# Nanobody variants against mitochondrial elongation factor Ts

The target is mitochondrial elongation factor Ts (tsfm) from Dictyostelium discoideum, the nucleotide exchange factor for EF-Tu. The site of interest is built from helices and neighbouring loops, and mixes hydrophobic side chains with charged ones.

Target sequence: PTELVVQLRKKTQSPVQECKKALQASNNDMDGAIKWLLEKGKATAEKLKSRVSAEGIISVLVDSGSGKAVILEMNSETDFVSRGDIFRNLARDISKATLSNPISGGKLAENGILELDPTQVENIYPIKINITNEDGVAEEMTIKDSIVRIVSKLRENIVIRRASFIQPLNNNNNNSKSYISSYAHDSTSEKKDVGRLGSIVQFEYQGDCNNMNSLKEFANQLAIHIVSNSPSVVTVNDIPSSVLEECKNNNKNPESLYDDMVLYEQSYMYSPDHSVKQYLEILSEKLGIKNLSVKTFRRYAIGETAERV

Starting nanobody (VHH): QLQLVESGGGLVQAGGSMRLSCAASGTFNDYAMGWHRQAPGKQRELVARIYAGSTDYDDSVKGRFTISRDNTKNTVYLQMNSLKVEDTAVYYCAAGEIMGVNSGWEYDYWGQGTQVTVSS

Predicted starting complex, target first:
């Protein structure tokens, strides 16, 4: 009946034709139809799993209270889907869930950042996520099941490509403090939490900051600088030896890499007469703190690591 | 069962503007909505679509046409500016549940169409 189809569609967010099939297969039993749709969605997601998904978004989220942050790339097959609210809200909800739960079984990257590459993203799939449906009712499911549901609705392969997580500092001397900022670039979004480019940045300093609003403003501006200027390492000493060897093999001065790769050596976007390193020193003194530094950062851009299979 | 009724078509001079409306008989918040057109002797073609805040346009109308929706009025609109004689067609409103990698010719519900005629 038409009324049951409408009810089932609102409850499951499944296509009308699939809701009709589910009710027919379940003799108009609502609970049976819901189960039928779940199994169909799993089959659909499995069928689509091999499709190339090279479009997408970057989601960033900072939890200042816990000192955690996430940057996450989620891909779709088309930019029509990735620009849509269904896709973008799922990415936001996944990011929130990954900050509220420990990421177990993952591999730690150096510098205290936890990284999940395409072979490791399954480590977040068991995490429970709360999704608010269109009626405002929260529904709990695993991240894996939430992706399955959305894949069945949108009929596009959706993957979490990678994620990086900043963890709280493990500070044995208790004198160091941390602050984390983030930025996502989207020409149409005011929220700056999802976009086609994004960054997260962790700062470390000692002492009591005399103006936290100024520190927060700088931290946000540096996250924007990182998106805009595309550094890959914090300091000259962080340049991988393989990159230095390639430069030498091409008879180039390693210093030619600094402006392109090294955050501290770049001209600071918001004070171009200073390098980022110089500005950190100036700001430390102004704020009454010591050793304001960038501990780590990550910058993601859509498609920069995607492989075409 | 969703019913769609187009309105706003008619005769307009080239270079002019026109706004089409498509009223739905019920809530369409979860539907992908699209405008299609069919010129005499030609196949029906997608003009514009909107779903969950995302929009797409045929290359021939980009920059001239704008699709929008008002979920409180269950209505989707097509604002057509800088009209050309080539835009002459019957315009159909369509609604569907499924959008894929391929464009969505397979909408579940269609309106009866409204004629747009652009004169030189």

Residues are numbered sequentially along each chain, not by an antibody scheme. Every structure and every shift in binding described here comes from computation, with nothing measured. Each design is made from the incumbent, the best sequence so far, beginning with the starting nanobody, which cannot be placed on the target with confidence.

## CDR2 and the neighbouring loops

The first design, A52->K + V101->H, scores below the starting sequence. It puts a long, positively charged side chain in CDR2 and a polar ring in CDR3. Neither sequence has a reliable pose, so contacts cannot explain the drop, and neither mutation can be blamed alone.

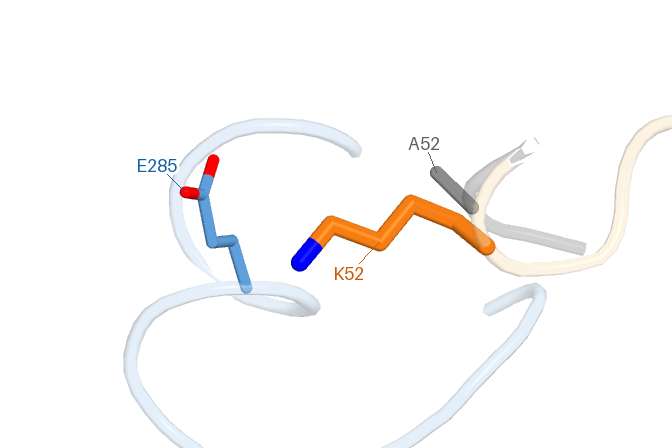
A52->K near target E285, with the old binder laid onto the new pose, the old side chain gray, the new one orange and target residues blue. These views use one predicted model apiece and draw its polar contacts as dashes; some don't hold up in repeat predictions, and the text doesn't count them.

With R49->I, predicted binding is essentially unchanged. The isoleucine, at the start of CDR2, lies against target F80, a reasonable partner for a hydrophobic side chain. That contact brings no net benefit, however, and the starting sequence remains the incumbent.

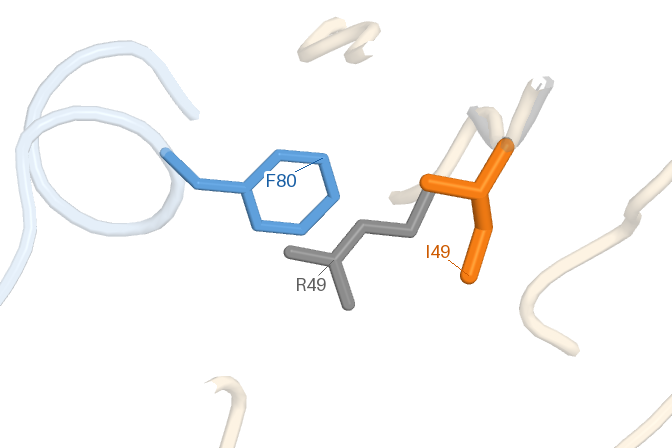
R49->I beside target F80.

D30->H + A52->G is predicted to weaken binding. CDR1 gives up a negative charge, while CDR2 loses a methyl group and gains backbone freedom. Either could be costly, but the placement is still too uncertain to say, and both are discarded.

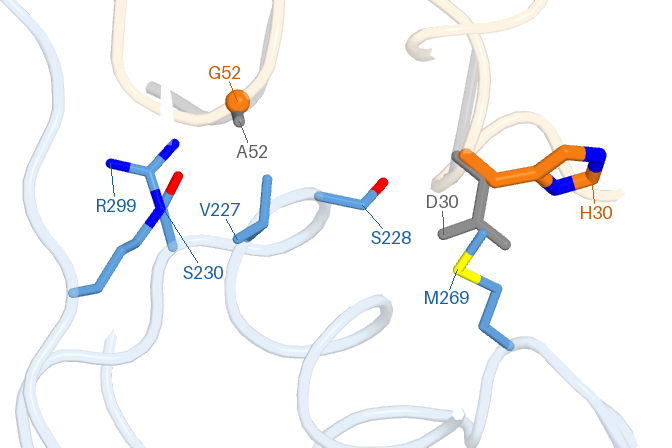
D30->H + A52->G, with the old binder laid onto the new pose, near target V227, S228, S230, M269 and R299.

N29->S + A52->S is predicted to strengthen binding, and this design becomes the incumbent. There is now an interface to read. Binder S52 makes a backbone-to-backbone hydrogen bond with target D85, hydrogen bonds to the main chain of target D85 and I86, and rests against I86. In CDR1, S29 only grazes target E134.

A serine hydroxyl can reach exposed backbone at close quarters, which alanine, glycine and a long lysine are poorly equipped to do. That makes S52 the likelier contributor, although the two mutations are never separated.

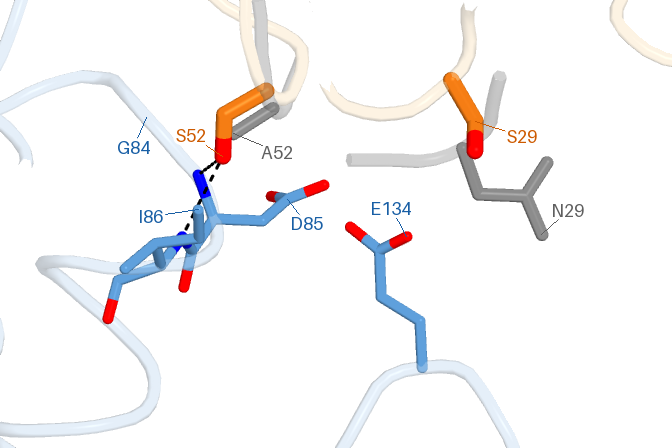
N29->S + A52->S with target G84, D85, I86 and E134.

Further along CDR2, T55->Y scores about level with the incumbent and is not kept. Both residues hydrogen bond to target R83 through their backbone, an interaction that needs no particular side chain. Hydrogen bonds appear from binder Y31 to target R9 and from binder S54 to target R83, without shifting the overall result.

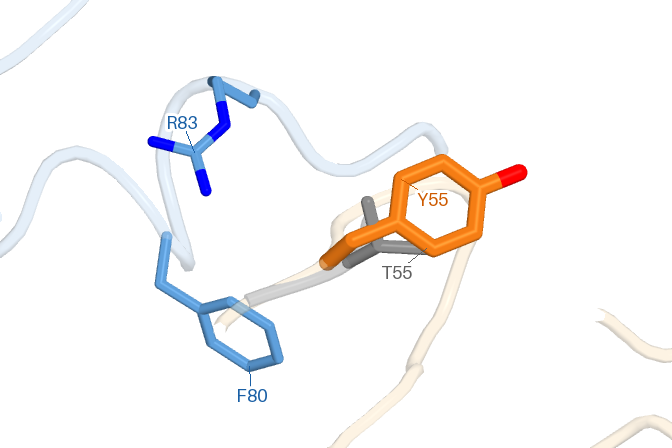
T55->Y beside target F80 and R83.

## The CDR3 and CDR1 contacts

I98->H leaves predicted affinity about where it was. The original CDR3 isoleucine only brushes target K153 and R155, whereas histidine sits against target P15 and R155 and hydrogen bonds to the latter. Meanwhile binder E97 loses its salt bridge with target R9 and picks up the backbone of target Q17. The gains and losses may cancel, and the incumbent stands.

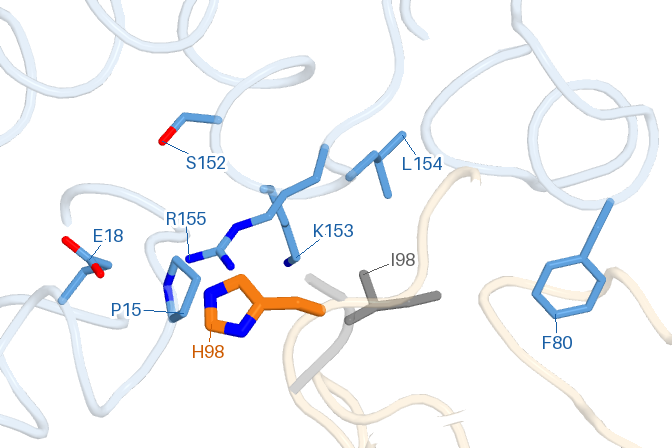
I98->H among target P15, E18, F80, K153, L154 and R155.

For I98->Y, predicted binding is much stronger, and the tyrosine is carried forward with the two serines. Where isoleucine made only glancing contact, the new side chain meets target V81 and E156 and hydrogen bonds to E156. Elsewhere, binder V101 reaches target E77 and binder S54 bonds to target R83, while binder R49 leaves target F80.

A long aromatic side chain with a polar tip plausibly suits this partly hydrophobic, partly charged patch. Histidine is also aromatic and polar, but it is shorter and settles against different residues.

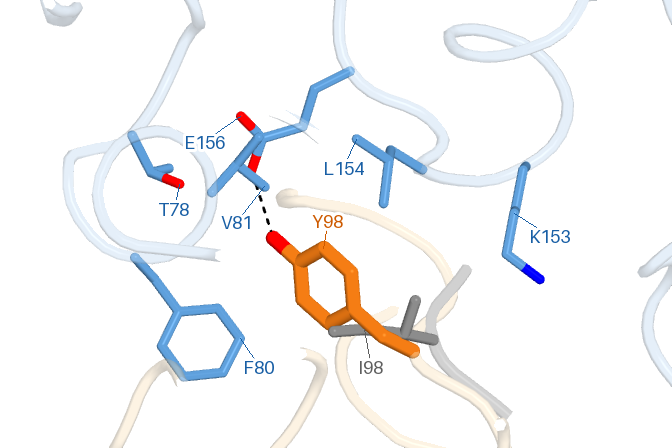
I98->Y among target T78, F80, V81, K153, L154 and E156.

In CDR1, Y31->H makes no appreciable difference to predicted binding, so the tyrosine stays. Either ring lies against target R9, suggesting that a smaller flat side chain serves about as well here. The salt bridge from binder D56 to target R83 disappears with no evident net penalty.

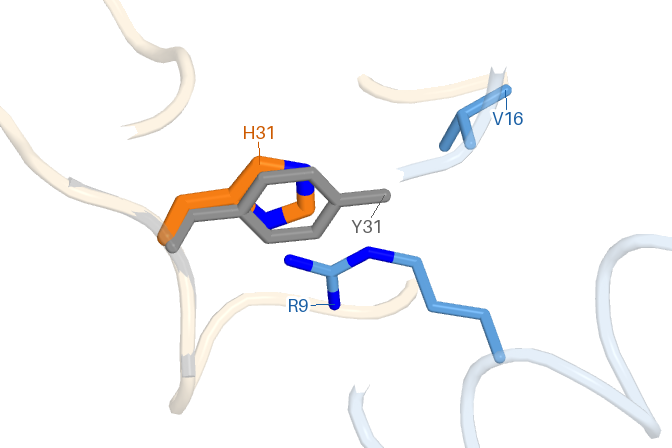
Y31->H with target R9 and V16.

V101->Y is predicted to boost binding and joins the incumbent. Valine at this CDR3 position contacts target E77 and E156, both acidic and unremarkable partners for a small hydrophobe. Tyrosine instead lies on target T78 and F80. Binder Y98 now touches F80 too, and binder E97 regains contact with target V16.

Gathering aromatic rings around the target's phenylalanine probably buries it more fully. That appears to outweigh the losses, which include the hydrogen bond from binder Y98 to target E156 and the salt bridge from binder D56 to target R83.

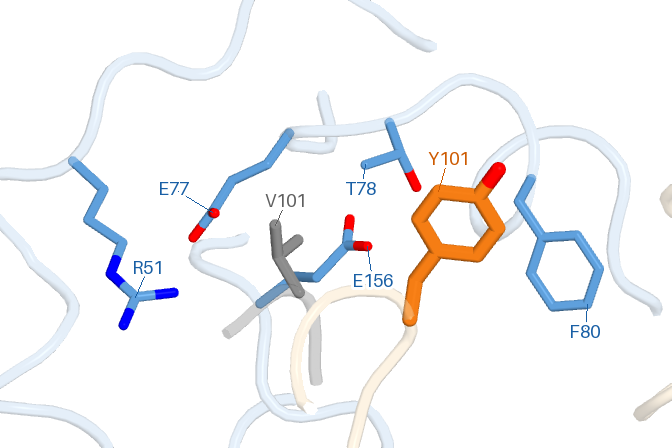
V101->Y with target R51, E77, T78, F80 and E156.

## Around target R9

Predicted affinity is lower with D30->Y, which is set aside. In the incumbent, this CDR1 aspartate forms salt bridges with target R9 and K153. Tyrosine spreads over target R9, Q13 and E134, but has no charge to pair with the basic residues. Binder E97 also loses its hold on target V16. The added surface contact seems a poor exchange for charge complementarity, even with a new hydrogen bond from binder T27 to target E134.

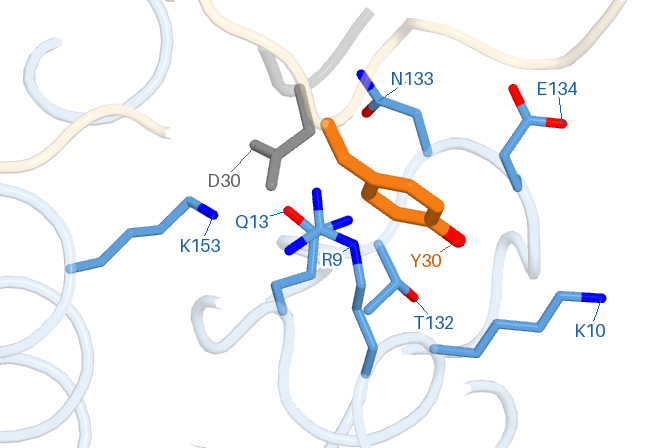
D30->Y among target R9, Q13, N133, E134 and K153.

T55->I + E97->W scores far below the incumbent. Binder E97 ordinarily forms a salt bridge with target R9, lies along target P15 and V16, and hydrogen bonds to the V16 backbone. Tryptophan covers target R9, Q13, S14 and P15 but makes neither polar interaction. In CDR2, I55 keeps the backbone bond to target R83, while binder Y51, M99 and W105 lose contact with target I86, P15 and F80, respectively.

Losing the carboxylate is a tempting explanation, but a double mutation cannot establish it. Neither change is retained.

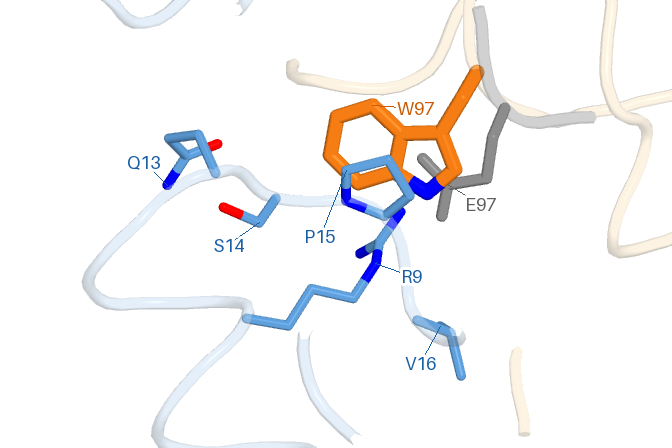
E97->W with target R9, Q13, S14, P15 and V16.

## CDR2 against target F80 and R83

On its own, T55->I is predicted to diminish binding sharply, and it is rejected. This mutation is therefore enough to produce a large drop, leaving the cost of E97->W unknown. The backbone bond to target R83 persists, and the small rearrangements elsewhere, including binder M99 leaving target P15, do not explain so large an effect.

Bulk alone is an unlikely cause, since tyrosine is tolerated here in an earlier incumbent. Threonine and tyrosine both carry a hydroxyl that isoleucine lacks, but a role for polarity is only a guess.

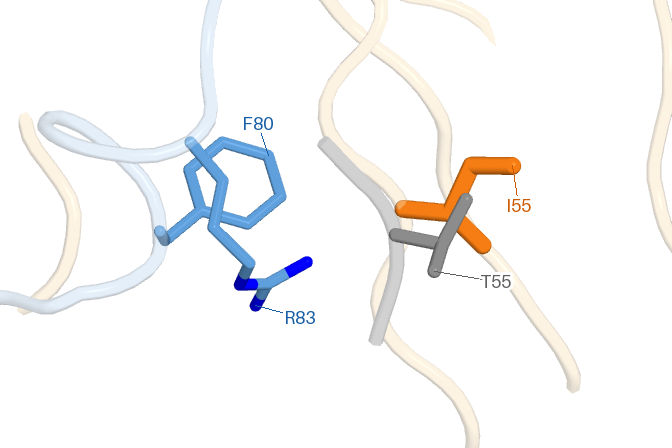
T55->I beside target F80 and R83.

With S54->T, predicted binding is far weaker, and the incumbent is unchanged. Binder S54 nestles against target F80 and R83, hydrogen bonding to R83 and to the F80 backbone. With threonine, the complex no longer has a dependable pose. The hydroxyl is still available, so the added methyl group may crowd the site or turn that hydroxyl away from its partners.

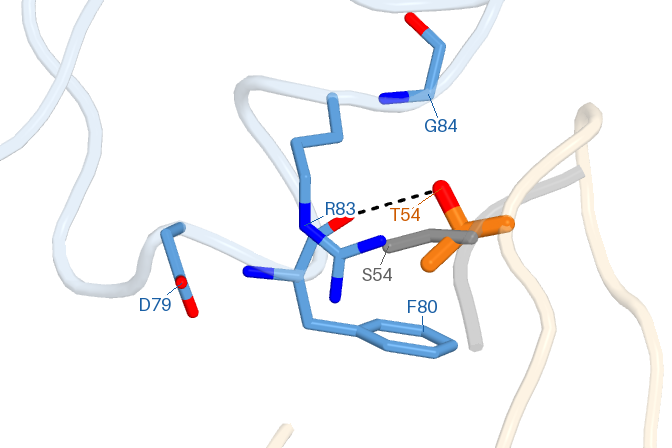
S54->T with target D79, F80, R83 and G84.

S54->Q scores far below the incumbent as well. Glutamine keeps the bond to the target F80 backbone and touches target F80, R83 and G84, but lacks serine's hydrogen bond to R83. Its neighbours also suffer: binder T55 loses its backbone bond to target R83, and binder D56 comes off target F80. Together with the threonine result, this suggests that CDR2 sits too close to the target here to accept a larger side chain comfortably.

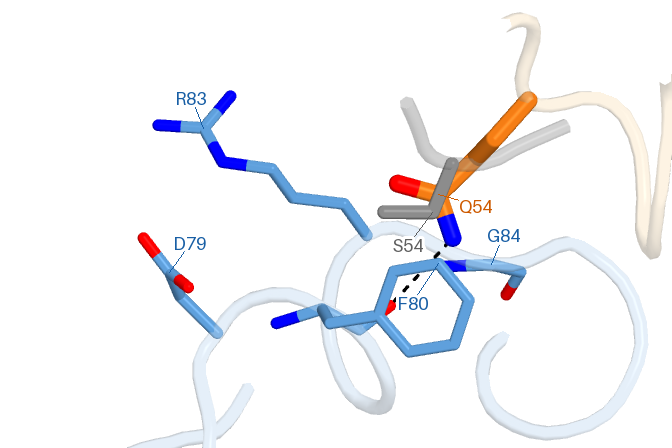
S54->Q with target D79, F80, R83 and G84.

## The interface as a whole

The best design carries N29->S + A52->S + I98->Y + V101->Y. Its predicted affinity is far higher than that of the starting nanobody, and its interface is modelled with confidence.

Final sequence: QLQLVESGGGLVQAGGSMRLSCAASGTFSDYAMGWHRQAPGKQRELVARIYSGSTDYDDSVKGRFTISRDNTKNTVYLQMNSLKVEDTAVYYCAAGEYMGYNSGWEYDYWGQGTQVTVSS

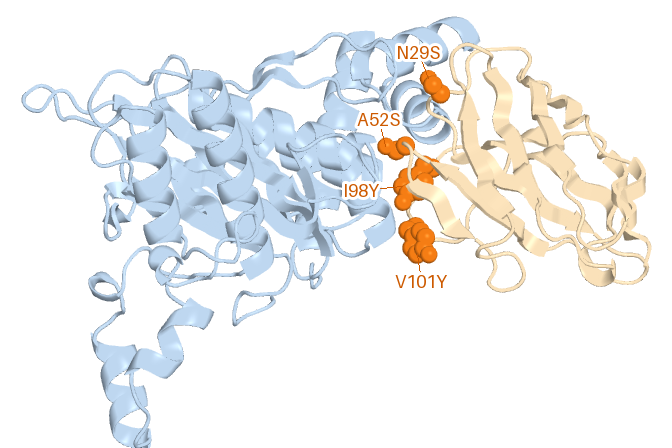
The whole final complex, with the target pale blue, the binder pale orange and the side chains that differ from the start as orange spheres.

The predictions favor a binder that surrounds target F80 with aromatic side chains, here Y51, Y98, Y101 and W105, with single mutations directly supporting tyrosine at 98 and 101. In CDR2 they favor small hydroxyl-bearing residues that reach the target backbone: S54 at target F80 and, on less direct evidence, S52 at target D85 and I86. Facing target R9 and K153 they favor an acidic residue at binder position 30. Binder E97 also pairs with target R9 and is sensible to keep, though its contribution is not isolated.

Binder positions 31 and 49 appear more forgiving, at least for the substitutions tried. The changes the predictions advise against are enlarging binder S54, putting isoleucine at binder position 55, and trading the salt bridges of binder D30 for aromatic bulk.